# Side-chain changes in a nanobody directed at EsiB

The target is secretory immunoglobulin A-binding protein EsiB from Acidithiobacillus.

Target sequence: MTNMPGKQFIFMCGLMLMPIGAMASSDATSALSSSSVTAHTLANWRAGAEHGYGPDQYRLGLAYATGDGVPQNLSEAAYWWRKSADNLYPQAELMMGNAYAHGWGVSRDINRAIHWWKTAARSEAADVARRAQFLLDSAA

Starting nanobody (numbered sequentially, without an antibody scheme): QLQLVESGGGLVQAGGSLRLSCTASGSARGMGWFRQGPGKEREFVAYINFLLDKTYYADSVKGRFTISRDNAKNTLYLQMNSLKSEDTAVYYCAAVSRSRGGDEVWGKGTRVTVSS

Computed backbone of the complex, before any changes:
């Protein structure tokens, strides 16, 4: 059983993150599969995700995008990332922008991508906001 | 760096009540409670999204538990009424930080034991 006392739990998705483009490639899938999510961890994320907990919704989306602990499914990834973004989780706002820009689990739509990147750029999460602004600047 | 300190756990008889507290050292985008019972997986209990002003409860606790916030004390509460033996668990406070990358923060937990 996972025990979290005494430690600031920062979900390690950021440390295991590949560039967004790599999430749709075999290289990203292979690298992330070497650190496979356990069935126990996935169940914990699903429980939080089902009840509006944005960080777990985002993690569940990443698991589907990379096929870690579940078969890869970009449509499921986009679904859970959208729920996370609707709960104003900054990483998911950025990810929805990237998903629309590249057609991950959604039809490619640069206007919707720009909309989500603008949302992420207004975030109080400075790292996310900087990445979003860079993407907006690059799209101009 | 956001820190969370839980308190209020203890031993209580079935049908009784208990109030948990979680004091945060800074602002958060949302805060909530999770629990892990003996031999069980972590279970969502309740969560408040502060930015949307929306509150969520697990089906197993709806009508019995109330999550609330005291902004002046920067403290989250979980009022637990009509306690059952299956509510026995370590209860963890969790928060999503407003700064940096929206980091998730967890407390050390407080134990609740419901005796029948």

All structures and binding effects described here come from computation, not measurement.

## The Leu88 and Tyr53 patches and their surroundings

L52Q is a large loss for predicted binding. Binder Leu52 rests against target Asn87 and Leu88, whereas the glutamine design has no reliably placed complex. This spot may need a nonpolar side chain.

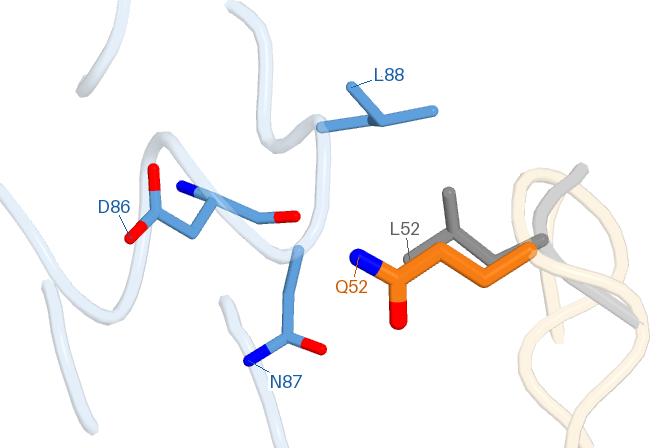
L52Q overlaid on the earlier pose, with the old side chain gray, the new one orange, and target Asp86, Asn87 and Leu88 blue. Each close-up shows one of several predicted models, with close polar atoms joined by dashes; the text counts only contacts that most of the models share.

Versus the best design so far, still the starting nanobody, E104S+V105S is predicted to bind worse. Binder Glu104 lies against target Tyr53, hydrogen-bonds to it and forms a salt bridge with target Arg59. Serine keeps only a hydrogen bond to Arg59. Binder position 105 makes no lasting contact in either form, so the change at 104 is the likelier cause.

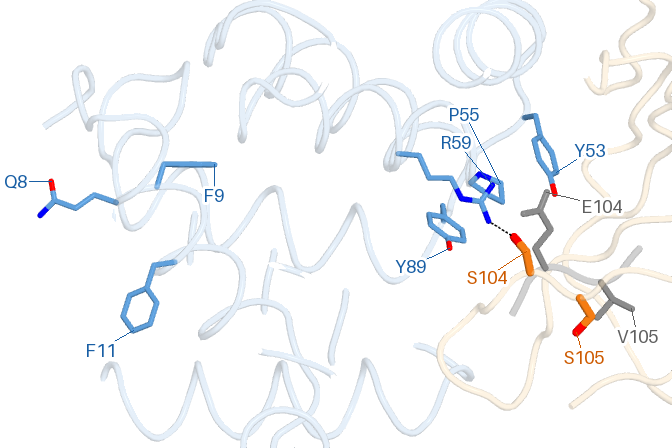
E104S+V105S with target Tyr53, Pro55, Arg59 and Tyr89.

Design V96I+G101S has higher predicted affinity than the starting nanobody. Binder Val96 touches target Pro55 and Tyr89, while the larger isoleucine touches Tyr53 and Pro55, perhaps filling this nonpolar patch better. Binder residue 101 keeps its backbone hydrogen bond to target Gln91. Neither change can be credited alone, and both are carried forward.

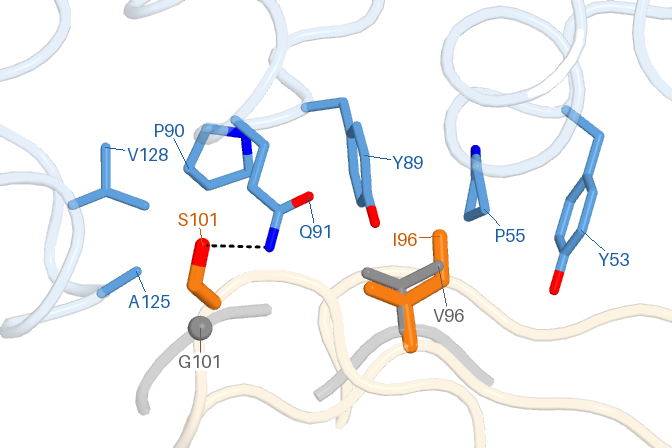
V96I+G101S with target Tyr53, Pro55, Tyr89 and Gln91.

With Y47D in place, the binder is predicted to fall far short of the best design so far. Binder Tyr47 lies against target Gly52 and Tyr53, and no dependable pose emerges with aspartate. A short, charged side chain is probably a poor substitute for the broad ring.

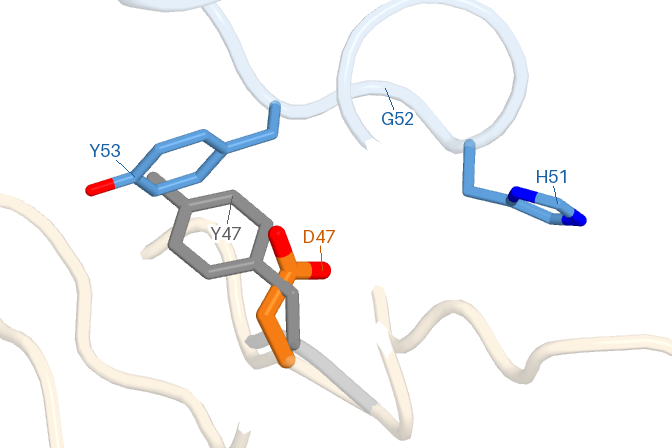
Y47D overlaid on the earlier pose, beside target His51, Gly52 and Tyr53.

Given R100F+G102F, binding is expected to be greatly diminished. Binder Arg100 only grazes target Ala125 and Asp127, as binder Gly102 does target Tyr89. The altered nanobody cannot be placed with confidence. The rings may crowd the loop, but the sparse earlier contacts do not settle the cause.

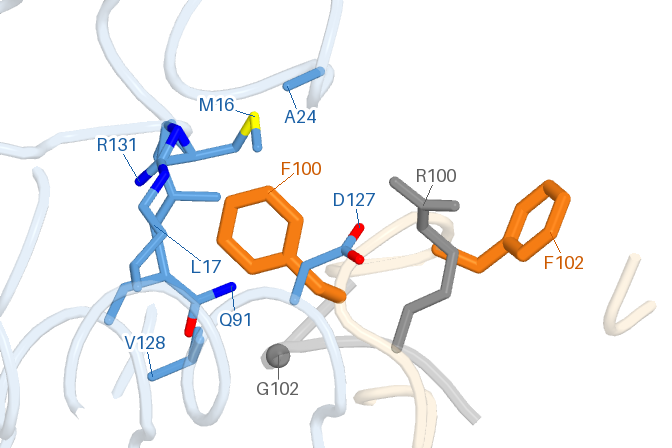
R100F+G102F with target Gln91, Asp127, Val128 and Arg131.

Y47S makes predicted binding much weaker. Serine gives up the tyrosine's contact with target Gly52 and Tyr53 and finds no stable partner. Since a neutral replacement fares badly too, loss of the ring plausibly explains both Y47S and Y47D better than charge does.

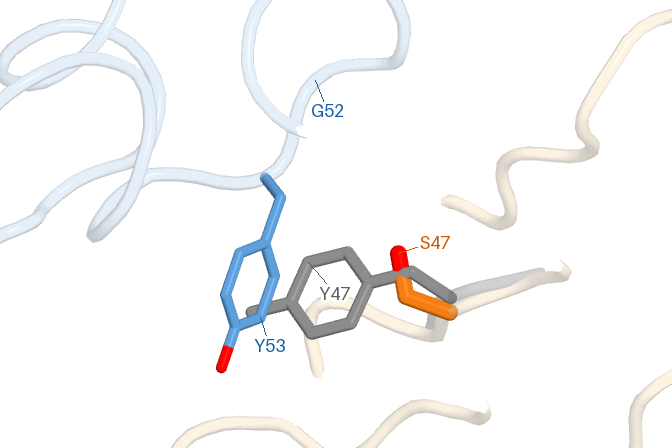
Y47S beside target Gly52 and Tyr53.

L51E+G102A is a gain for predicted binding. Binder residue 51 touches target Leu88 as either leucine or glutamate. Binder Ala102 settles against target Pro90, where glycine only brushed Tyr89. Elsewhere, binder Arg29 loses its hydrogen bond to the target Leu88 backbone, and binder Ile96 its contact with target Tyr53. The added methyl group may supply useful packing, although its effect is not isolated. Both changes join V96I+G101S.

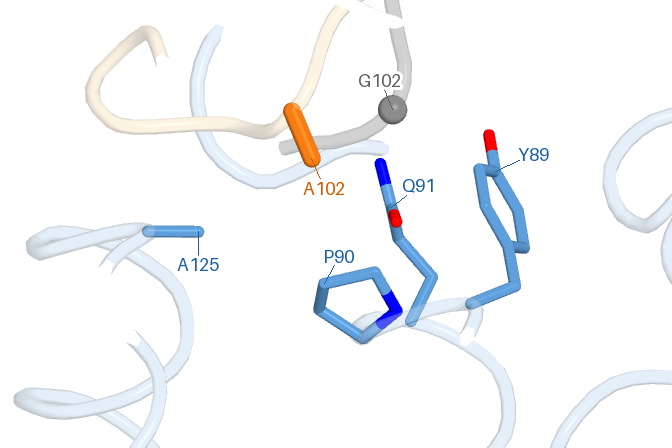
G102A with target Tyr89, Pro90, Gln91 and Ala125.

## The Glu124–Asp127 segment and the charged site at Arg59

Compared with this new best design so far, R100P+S101G is predicted to bind about equally well and is not kept. By this stage, binder Arg100 makes backbone-to-backbone hydrogen bonds with target Ala126 and Asp127 and a salt bridge to Asp127, while lying near the like-charged target Arg130. Proline retains the backbone bonds. Binder Gly101 loses serine's hydrogen bond to Asp127 but keeps the backbone bond to target Gln91. Main-chain contacts may matter most here, though added bonds from binder Arg29 and Arg98 to the target backbone could be compensating.

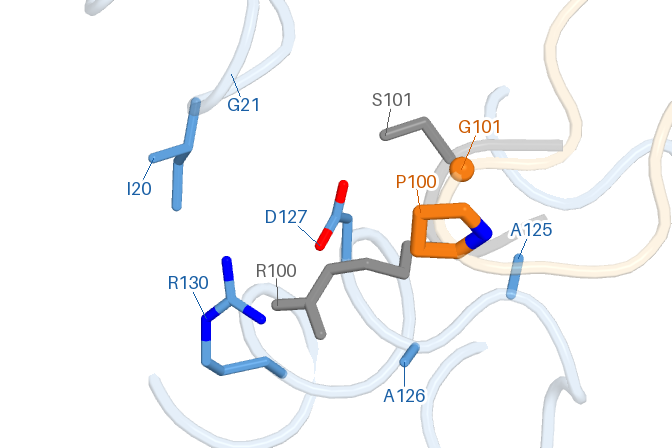
R100P+S101G with target Ala125, Ala126, Asp127 and Arg130.

Design S99K+E104R has much lower computed affinity than the best design so far. Binder residue 99 remains marginal to the interface. Binder Arg104 preserves the contacts with target Tyr53 but reverses the charge pairing, bridging to target Asp56 while sitting near the positive Arg59. Binder Arg100 also loses its salt bridge to target Asp127. The site may prefer an acid facing Arg59, but the lysine could share responsibility.

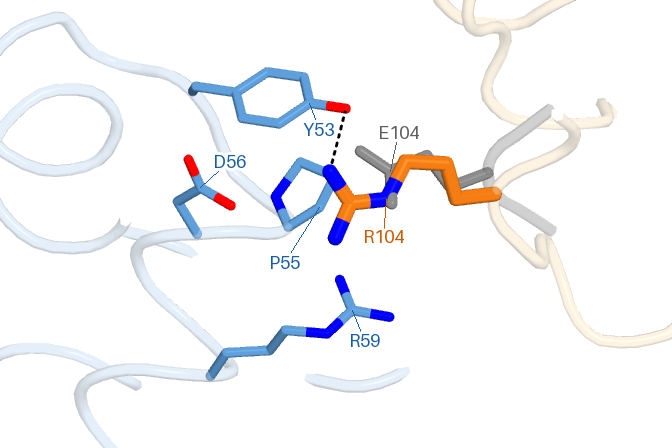
E104R with target Tyr53, Pro55, Asp56 and Arg59.

With R98H+R100W in place, the modelled binder underperforms the best design so far by a wide margin. Binder His98 merely skims target Glu124 and Ala125, giving up arginine's salt bridge to Glu124. Binder Trp100 keeps the backbone bonds but leans on target Ala126 instead of pairing with Asp127, which also loses its hydrogen bond from binder Ser101. The combined loss of polar contacts may be responsible.

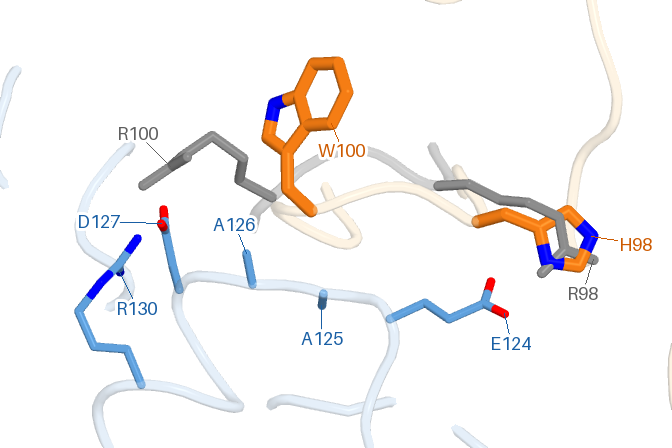
R98H+R100W with target Glu124 through Asp127 and Arg130.

Given R100Q, the expected binding is essentially unaltered, and the change is not carried forward. Glutamine maintains the backbone bonds to target Ala126 and Asp127 and rests against Ala126. The salt bridge to Asp127 thus appears dispensable, perhaps because removing the charge also relieves repulsion from target Arg130.

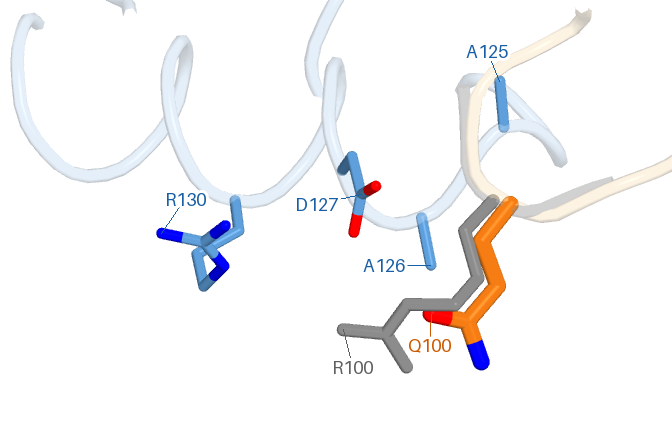
R100Q with target Ala125, Ala126, Asp127 and Arg130.

## The His51–Tyr53 surface and Glu124

Y47F+E104W makes predicted binding far weaker, leaving no trustworthy pose. Phenylalanine retains the ring that binder Tyr47 presents to target Gly52 and Tyr53 but lacks the hydroxyl. Tryptophan replaces the acidic partner of target Arg59 with a bulky neutral group. The latter is the more drastic change, but whether Y47F alone is tolerated remains unknown.

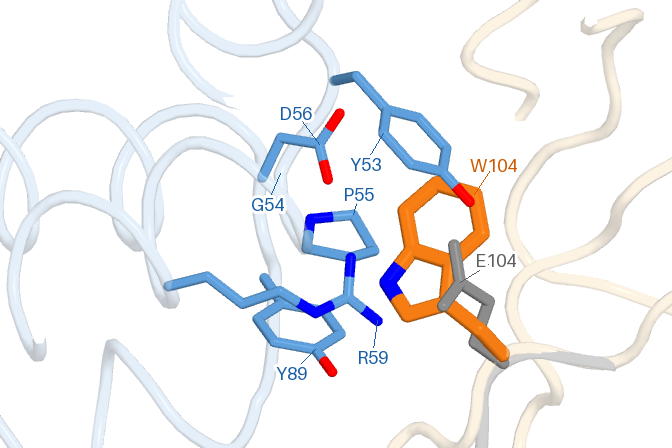
E104W overlaid on the earlier pose, with target Tyr53, Pro55, Asp56 and Arg59.

Y56G+R98L is roughly neutral for predicted binding and is not retained. Binder residue 56 gives up most of its contact with target His51 and Gly52, and binder Leu98 cannot form the salt bridge to target Glu124. New contacts, of binder Phe44 with target Tyr53 and binder Glu104 with target Pro55, may offset these losses. Neither original side chain appears essential.

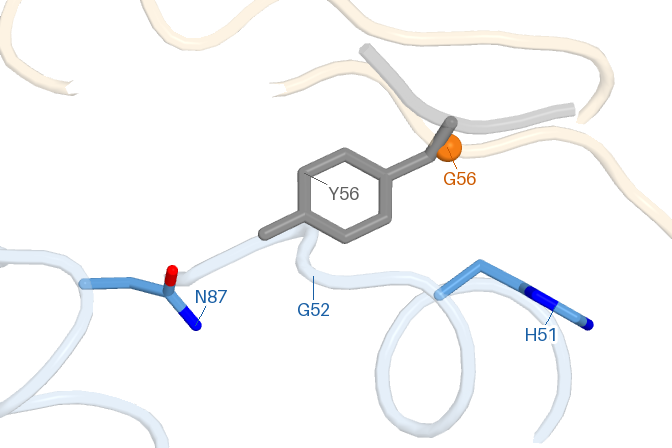
Y56G with target His51, Gly52 and Asn87.

## Binder loops facing Leu88, Asp127 and Arg59

Versus the best design so far, L52Y+R100F is predicted to bind much worse. Binder Leu52 contacts target Asn87 and Leu88, and binder Arg100 engages target Ala126 and Asp127, but the aromatic pair yields no credible pose for comparison. Either ring might be too bulky for its site.

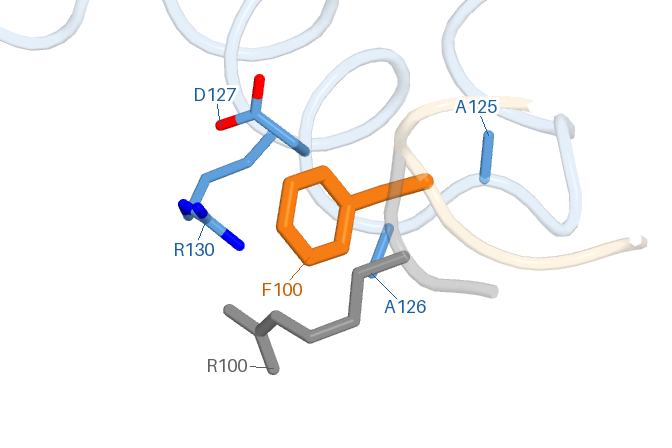
R100F with target Ala125, Ala126, Asp127 and Arg130.

For design L52K+S101W, predicted affinity is far lower than for the best design so far. Binder Lys52 still touches target Asn87 and Leu88 and adds a hydrogen bond to the Asp86 backbone. Binder Trp101 keeps the hydrogen bonds to target Gln91 and Asp127 while spreading over these residues, Val128 and Arg131. The richer contacts do not explain the result; partial burial of the lysine's charge or strain around the tryptophan might.

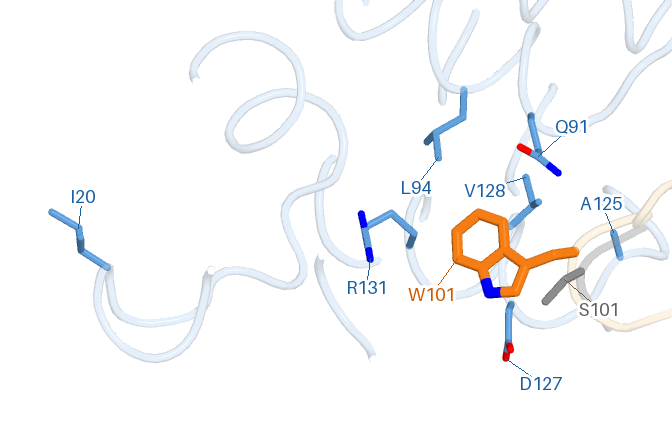
S101W with target Gln91, Asp127, Val128 and Arg131.

With R98W+R100Y in place, the binder is expected to trail the best design so far by a large margin. Binder Trp98 touches target Glu124 without a salt bridge. Binder Tyr100 touches target Asp127 but loses both the salt bridge and the backbone pairing, and binder Ser101 no longer bonds to Asp127. Since each arginine is replaceable in other designs, poor accommodation of rings is a likelier explanation than the loss of either charge alone.

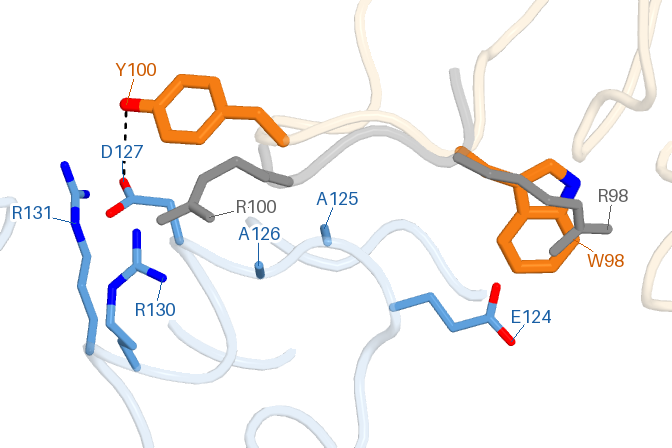
R98W+R100Y with target Glu124 through Asp127, Arg130 and Arg131.

Given E104D, binding is expected to improve, and the change is kept. Aspartate preserves the hydrogen bond and packing with target Tyr53 and the salt bridge to Arg59, and adds contact with Pro55, although target Asp56 remains close. Binder Arg29 gains a salt bridge to target Glu124, and binder Phe34 replaces Phe44 against target Gly48. The shorter acid may allow a closer fit with the same chemistry.

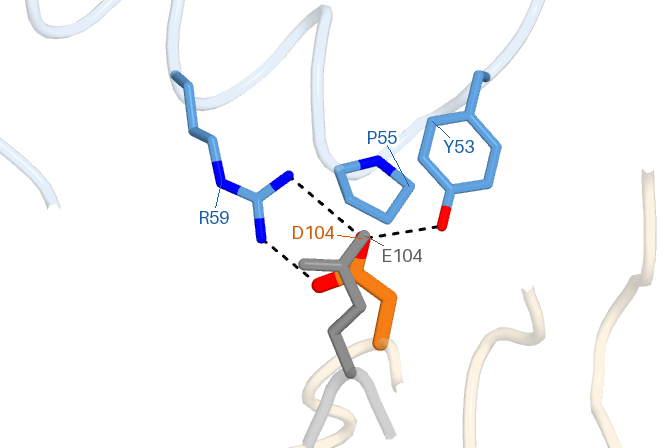
E104D with target Tyr53, Pro55 and Arg59.

## The interface as a whole

The best design overall carries L51E+V96I+G101S+G102A+E104D. It is predicted to bind far better than the starting nanobody, with a confidently modelled interface.

Final sequence: QLQLVESGGGLVQAGGSLRLSCTASGSARGMGWFRQGPGKEREFVAYINFELDKTYYADSVKGRFTISRDNAKNTLYLQMNSLKSEDTAVYYCAAISRSRSADDVWGKGTRVTVSS

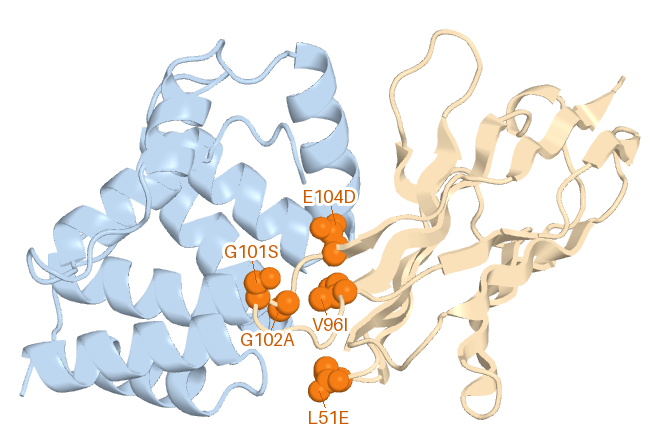
The final complex, with the target pale blue, the binder pale orange and side chains that differ from the start as orange spheres.

The predictions favor a binder that surrounds target Tyr53, here with Phe34, Tyr47, Ile96, Asp104 and Trp106. Single changes give the clearest guidance: tyrosine at binder position 47, leucine at 52 against target Asn87 and Leu88, and a short acid at 104 facing target Arg59. Binder Ile96, Ser101 and Ala102 suggest that small increases in size suit the surface around target Pro55, Pro90 and Gln91, although these, like binder Glu51, are supported only by paired changes.

Binder position 100 appears to work mainly through its backbone and accepts arginine, glutamine or, alongside S101G, proline. Positions 56 and 98 also show some latitude. The predictions disfavor small polar residues at 47 and glutamine at 52. On the weaker evidence of paired changes, they also argue against lysine or tyrosine at 52, removal of the acid at 104, and aromatic side chains at 98 or 100–102, even where these add contacts.